The target was the eukaryotic U6 snRNA-associated Sm-like protein LSm6.

Target sequence: MSLRKQTPSDFLKQIGRPVVVKLNSGVDYRGVLACLDGYMNIALEQTEEYVNGQLKNKYGDAFIRGNNVLYISTQKRRM

Starting minibinder sequence: GLRAEARAVREELKALLAQLPPEERERYEAAMSVLKSIAEGKKKAVDGPVTDELTRRFLDMSEYMVRELREYVRELNQ

Modelled complex:
């Protein structure tokens, strides 16, 4: 018999985590994960754009299309 | 329309958050903010125009998140 679930699903555990989204272009976006779908479409809050390691832009809430995403990585939010 | 759907999803999310342990509620504040932006027509895409198709995809995933959260809340109350 399966144990009763007392913890969020793996999907829910990712919501609200700080992430880095690297695009195929080499641009990085850092922010708090609001939503992600199976096509790597991503909604972030507190989004910052980095180009060559330099902060270039700040967005509030922003969408990123999955077809442009190279990878998504979680990070500790202490910086 | 899509904006009204965003408002409805956000209202349900808010109601579910009230049933979570306080320490777990913060996790969903980013989703609350994005849904508000969609409802207000203020969202931005970093890599092109925000289309209704893109907005629909995020609403569908947000609705999925709400269904997952509703089940989790139900299990907490058992």
């Amino acid at each position: 018999m399966s144990l009763r679930k007392q913890t969020p699903s793996d999907f829910l555990k990712q919501i609200g985590r700080p992430v880095v989204v690297k695009l195929n272009s080499g641009v990085d976006y850092r922010g708090v994960l609001a939503c992600l779908d199976g096509y790597m479409n991503i909604a972030l809050e507190q989004t910052e754009e980095y180009v060559n390691g330099q902060l270039k832009n700040k967005y509030g809430d922003a969408f990123i299309r999955g077809n442009n995403v190279l990878y998504i990585s979680t990070q500790k939010r202490r910086m | 329309g899509l904006r009204a759907e965003a408002r409805a999803v956000r209202e349900e999310l808010k109601a579910l958050l009230a049933q979570l342990p306080p320490e777990e509620r913060e996790r969903y504040e980013a989703a609350m903010s994005v849904l508000k932006s969609i409802a207000e027509g203020k969202k931005k895409a970093v890599d092109g125009p925000v289309t209704d198709e893109l907005t629909r995809r995020f609403l569908d995933m947000s609705e999925y998140m709400v269904r997952e959260l509703r089940e989790y809340v139900r299990e907490l109350n058992q």

Every structure here, and every gain, loss or tie in binding, was computed rather than measured.

## Mutant 1

T55N+R57S+F58K altered binder helix 3. F58 had rested on target C35, N41, I42, A43 and F63, while T55 and R57 only grazed the target. The prediction was a regression from the starting design, which remained the incumbent. K58 found no steady partner, S57 met target F63, and the binder shifted. Putting a charge on a largely nonpolar patch was the likely cost.

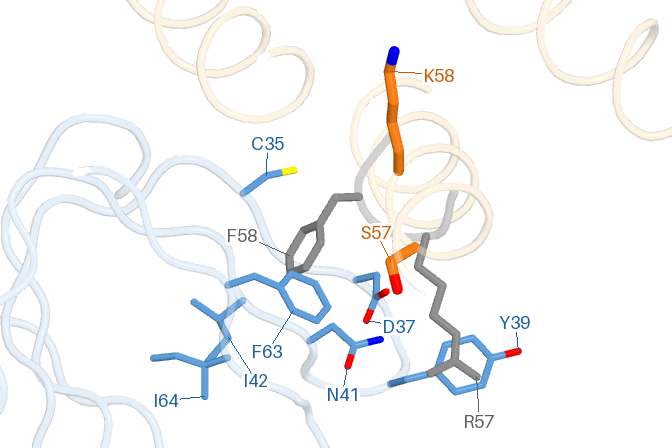
F58K and R57S near target C35, N41 and F63, with old side chains gray, new ones orange and target residues blue. These views use one predicted model apiece and draw its polar contacts as dashes; the description keeps to bonds found in a majority of the models.

## Mutant 2

Before K43F+L69F+Y72R, binder K43 touched target F63, L69 brushed target L12, and Y72 lay against target T7 and P8. Predicted binding held about level, and the incumbent stayed. F43 spread over target D61, A62 and F63, and F69 settled on target L12, but R72 made no lasting contact. Gains and losses may have cancelled.

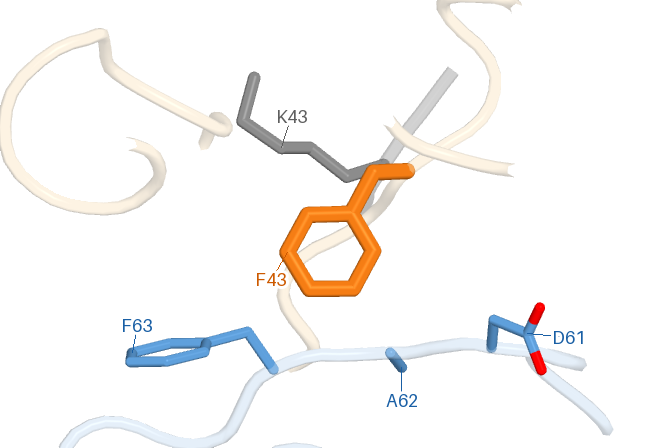
K43F beside target D61, A62 and F63.

## Mutant 3

L17V+F58L+S62F changed a binder residue outside the interface, the broadly packed F58, and S62, which just reached target C35. The binder was predicted to bind tighter and became the incumbent. L58 kept only target F63, while F62 covered target A34, C35 and A43. Moving the aromatic ring one helical turn probably filled this nonpolar surface better, though no substitution was tested alone.

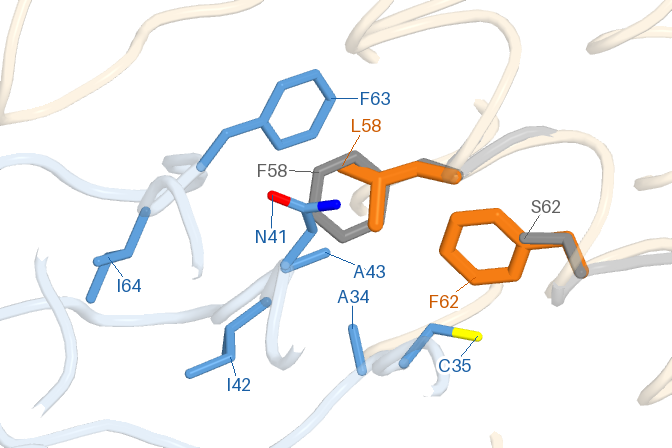
F58L and S62F with target A34, C35, A43 and F63.

## Mutant 4

R27Y+F62V+E75Y replaced that new ring, along with binder R27, which contacted target I15 and G16, and E75, which skimmed target R4. The variant was expected to bind less strongly than the incumbent. Y27 hydrogen-bonded to target R17 and Y75 met target Q6, but V62 scarcely reached target C35. Valine seemed too short to stand in for phenylalanine.

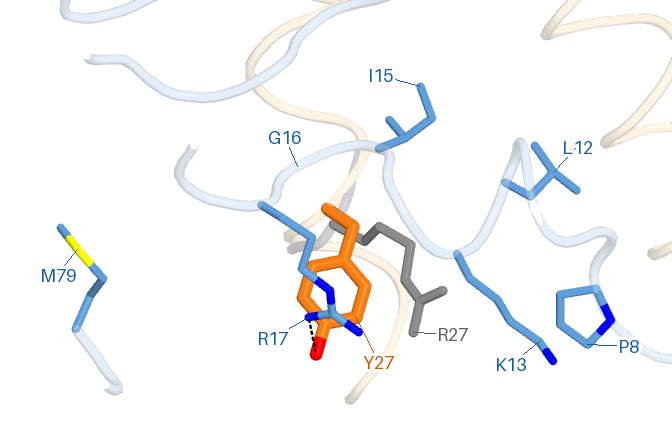
R27Y near target I15, G16 and R17.

## Mutant 5

In E68M+L69E+E71D, the best-connected binder residue was E68, hydrogen-bonded to target S9 and resting on F11 and L12. Binder L69 grazed target L12, and E71 had no steady partner. The computed result was a step back from the incumbent. M68 touched target P8 and F11 without the hydrogen bond, and binder Y72 left target T7 and P8. The missing bond, or E69's charge near a target leucine, could have been responsible.

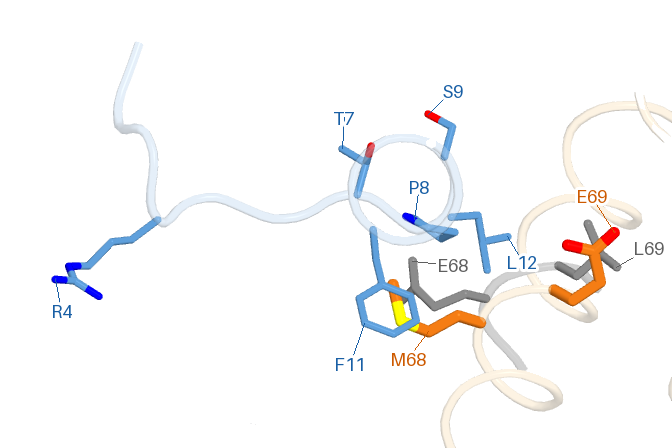
E68M and L69E with target P8, S9, F11 and L12.

## Mutant 6

D47G+L54F+M65F involved binder D47, salt-bridged to target R65 and hydrogen-bonded to N68; L54, against target F63 and R65; and M65, against target F11, I15 and C35. Modelled binding worsened sharply. Both phenylalanines kept the old partners, with F65 adding target L12, but G47 barely engaged the target. Glycine probably cost the loop a polar anchor and made it more flexible, although the bulkier rings may also have hurt.

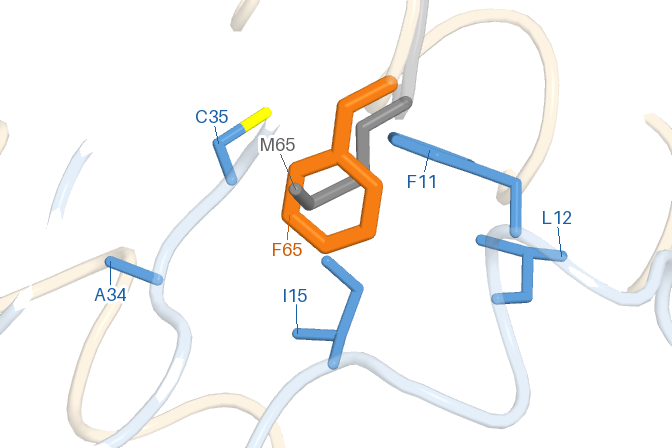
M65F among target F11, L12, I15 and C35.

## Mutant 7

A30W+A45F+Y72K enlarged two binder alanines, A30 facing target V32, A34 and E45 and A45 facing target F63, and replaced the tyrosine on target T7 and P8. The binder was predicted to bind far more loosely. No reliable arrangement of the complex emerged, so new contacts could not be read. Tryptophan may simply have been too large where helix 2 ran close to the target.

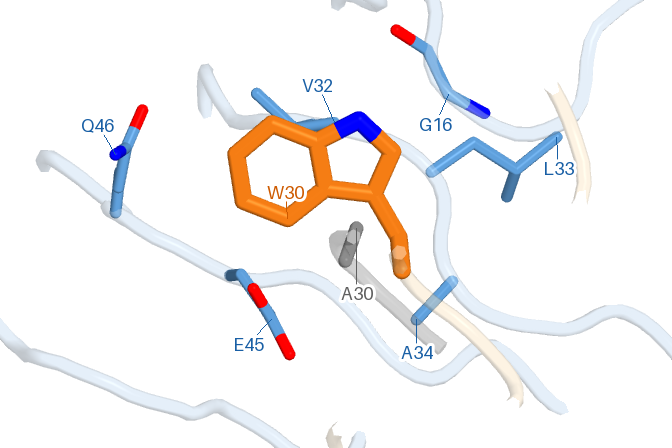
A30W with target V32, A34 and E45.

## Mutant 8

Before I38V+V46L+L54D, binder I38 touched target F63, V46 sat on target Y29, Y59 and I64, and L54 lay against target F63 and R65. The variant was expected to bind more strongly and became the incumbent. L46 added target A62 and kept the backbone hydrogen bond to target F63. D54 formed a salt bridge with target R65, while V38 lost contact. Fuller loop packing and a complementary charge plausibly both helped.

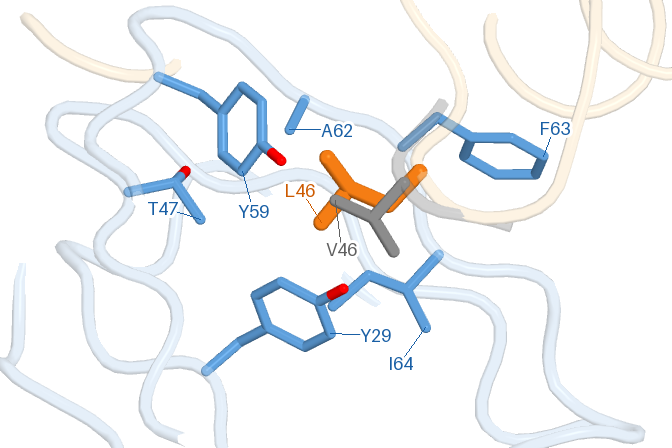
V46L among target Y29, Y59, A62 and I64.

## Mutant 9

E29K+A30R+E68L changed binder E29, at the edge of target E45, the closely packed A30, and E68, the partner of target S9. The prediction was a large regression from the new incumbent. R30 gained a salt bridge to target E45 but lost target A34, and L68 lay on target P8, F11 and L12 with no hydrogen bond. The new ion pair apparently could not offset crowding at position 30 or the lost polar contact.

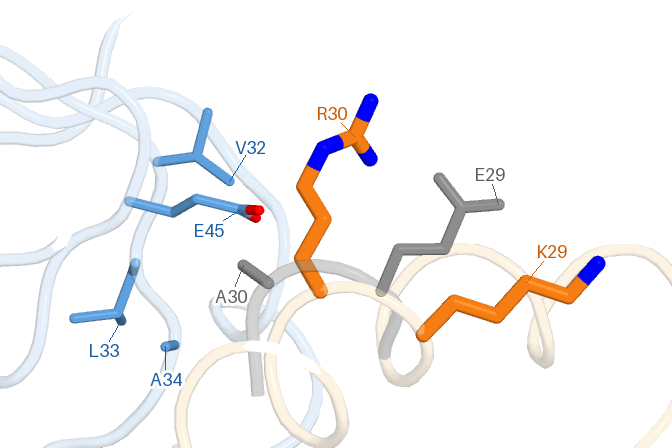
A30R and E29K near target V32, A34 and E45.

## Mutant 10

E24M+R57P+E75R replaced two peripheral binder glutamates and R57, which by now formed a salt bridge with target D37 and touched N41. Predicted binding fell steeply. P57 only brushed target F63, and neither M24 nor R75 held a contact. Besides removing the salt bridge, proline probably disturbed helix 3, since it cannot donate a backbone hydrogen bond.

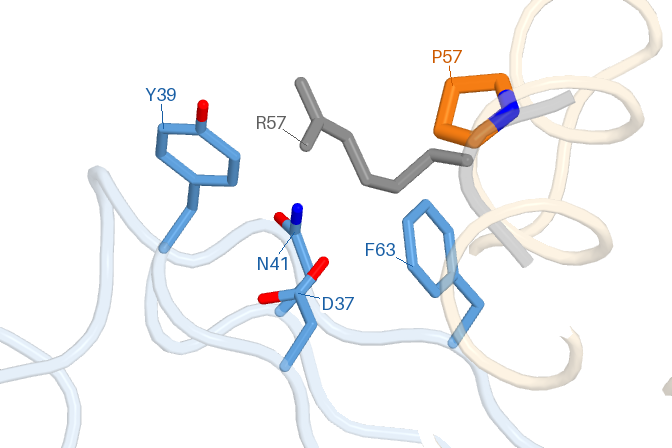
R57P with target D37, N41 and F63.

## Mutant 11

Before P49H+F62Y+M65V, the backbone of binder P49 bonded to target R65, F62 covered target A34 and C35, and M65 spanned target F11, I15 and C35. The binder was predicted to bind more loosely. H49 preserved the backbone bond, but Y62 retained only target C35 and V65 only target F11. A hydroxyl at one site and a shorter side chain at the other likely thinned the hydrophobic packing.

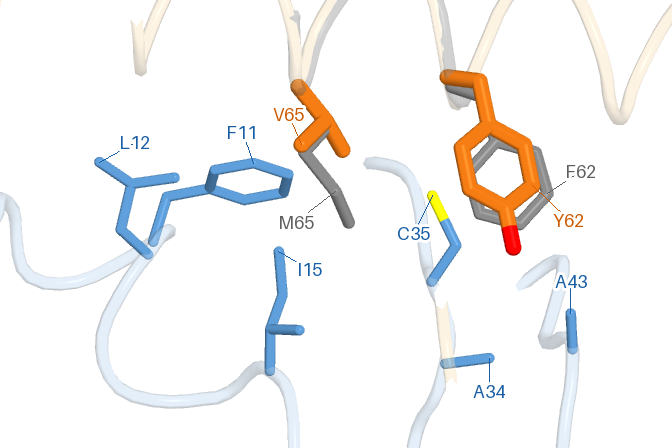
M65V and F62Y with target F11, I15, A34 and C35.

## Mutant 12

L46V+D54L+R57S shortened the binder leucine that reached target A62 and replaced the partners of target R65 and D37. The variant was expected to bind less strongly than the incumbent. V46 lost target A62, L54 lay against target F63 and R65, and S57 hydrogen-bonded to target N41. Losing both salt bridges and some loop packing was the probable cause, consistent with mutant 8.

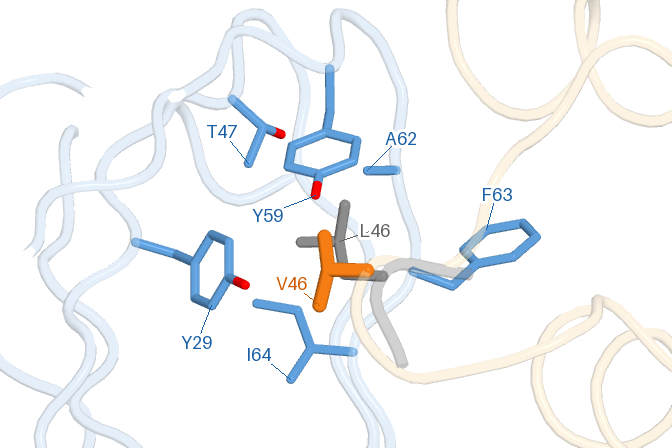
L46V beside target Y29, Y59, A62 and I64.

## Mutant 13

L46E+D47R+L58F altered binder L46, nestled among target Y29, Y59, A62 and I64; D47, paired with target R65 and N68; and L58, on target F63. This was a predicted regression. F58 regained target N41 and I42, but E46 hardly reached target Y29, and R47 kept only a backbone bond to target R65. Glutamate likely suited the hydrophobic site poorly, while arginine faced a like charge.

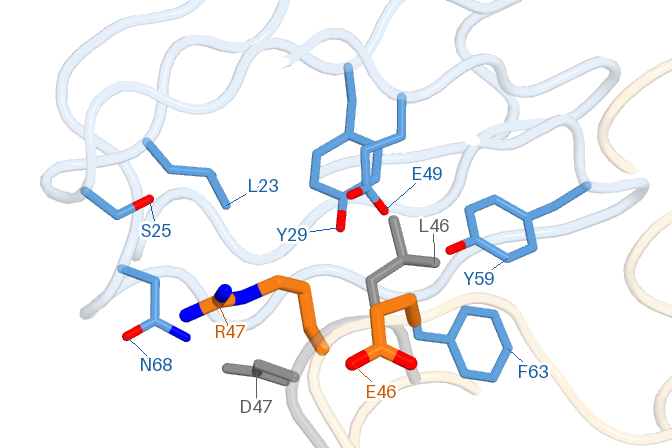
L46E and D47R near target Y29, Y59, F63 and N68.

## Mutant 14

Before S37A+D54L+M61K, binder S37 hydrogen-bonded to target D61, D54 paired with target R65, and M61 lay across target C35, L36, D37, N41 and I42. Computed binding worsened. A37 and L54 gave up those polar interactions. K61 touched target F11, C35 and D37 without forming a salt bridge, so its charge apparently brought little compensation.

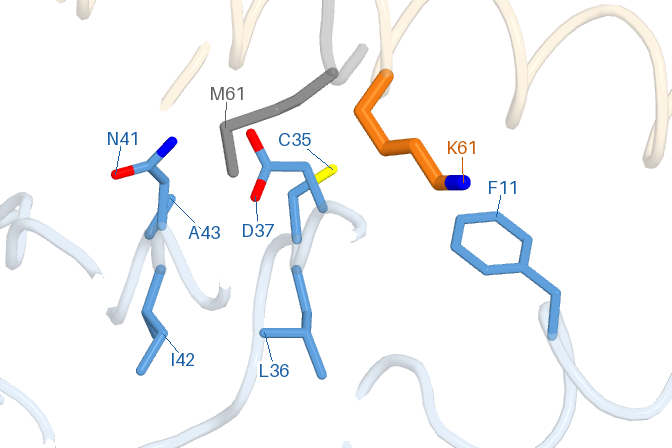
M61K with target F11, C35, D37 and I42.

## Mutant 15

E24R+L46I+D54N changed binder E24, which grazed target P8, the leucine between target Y29 and Y59, and the aspartate paired with target R65. The binder was predicted to bind much more loosely. R24 had no steady partner, I46 lost target Y59, and N54 kept target F63 but not the salt bridge. Shape and charge may both have mattered, although these modest local changes did not clearly explain so large a drop.

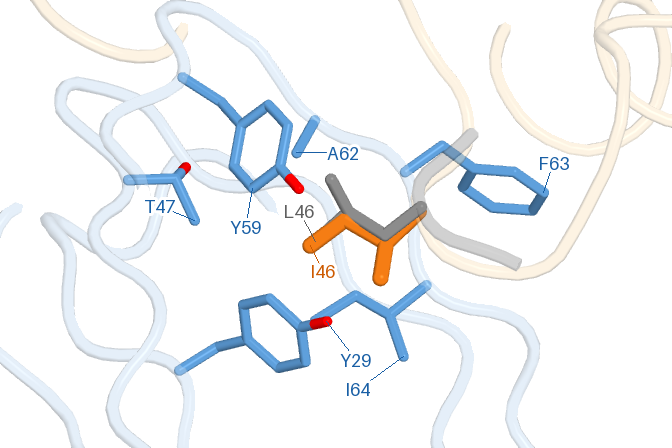
L46I among target Y29, Y59, A62 and I64.

## Mutant 16

A31S+L58K+L69P replaced binder L58, on target F63, together with A31 and L69, lightly touching target A34 and L12 respectively. The variant was expected to bind far less strongly, and it could not be placed on the target with confidence. Lysine at 58 had also accompanied a loss in mutant 1, and here proline may have distorted helix 3 as well.

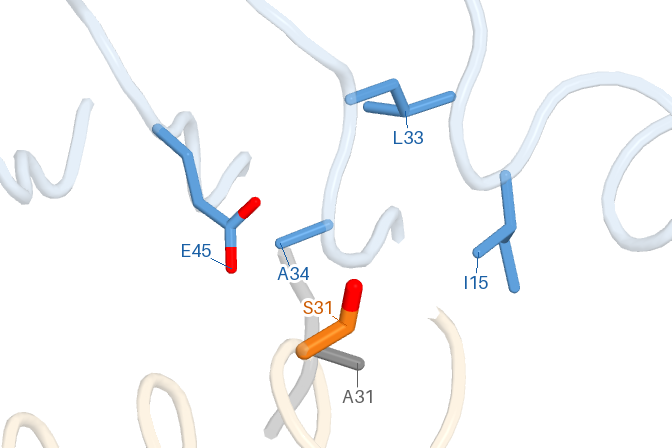
A31S near target I15, L33 and A34.

## Mutant 17

Before R27D+G48Q+M65K, binder R27 leaned on target I15, G48 skimmed target R65, and M65 spanned target F11, I15 and C35. The prediction placed this mutant far below the incumbent. D27 made a backbone bond to target G16, and Q48 stayed marginal. K65 kept only target I15, and binder Y64 and E68 also lost target F11, suggesting that the lysine's charge disrupted this hydrophobic cluster.

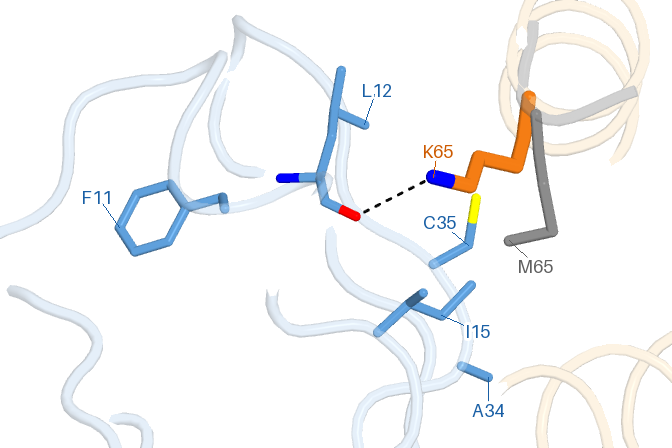
M65K with target F11, I15 and C35.

## Mutant 18

E26Y+K44R+M65W changed the same methionine, binder E26, which had no steady contact, and K44, backbone-bonded to target F63. Predicted binding worsened greatly. Y26 remained free, and R44 traded the backbone bond for contact with target D61. W65 added target L12 and L36, hydrogen-bonding to the latter's backbone, yet binder D47 lost its salt bridge and E68 its hydrogen bond. The large ring may have gained local contacts by displacing the rest of the interface.

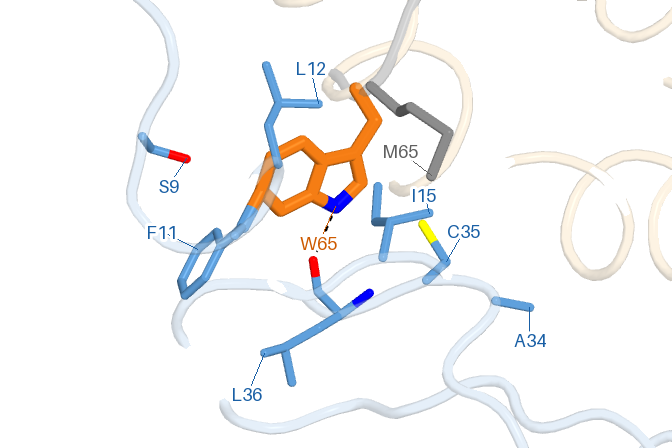
M65W among target F11, L12, I15, C35 and L36.

## The final incumbent

Mutant 8 ranked best overall and was predicted to bind far better than the start, with a confidently modelled interface. It carried L17V+F58L+S62F from mutant 3 together with I38V+V46L+L54D.

Final sequence: GLRAEARAVREELKALVAQLPPEERERYEAAMSVLKSVAEGKKKALDGPVTDEDTRRLLDMFEYMVRELREYVRELNQ

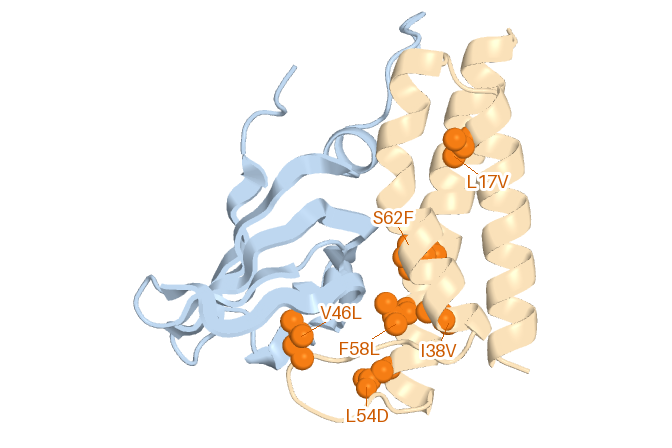
The final complex, with the target pale blue, the binder pale orange and side chains that differ from the start as orange spheres.

## What the predictions favored

Because substitutions came in groups, preferences at single positions remained inferences. On binder helix 3, the predictions favored a hydrophobic face: leucine at 58 against target F63, phenylalanine at 62 over target A34 and C35, and flexible methionines at 61 and 65 around target C35, the latter reaching target F11 and I15.

In the binder loop, they favored leucine at 46 among target Y29, Y59, A62 and I64, with backbone bonds from positions 44 and 46 to target F63. Polar partners completed the interface: aspartates at 47 and 54 for target R65, arginine at 57 for target D37, glutamate at 68 for target S9, and serines at 33 and 37 for target D61, though 33 was never varied.

The predictions disfavored mutants with bulk at binder position 30, charge at 46, 58, 61 or 65, aromatic rings at 65, valine at 62 or 65, or proline within helix 3. Extra local contacts were no assurance of better predicted binding when the surrounding salt bridges and hydrogen bonds were lost.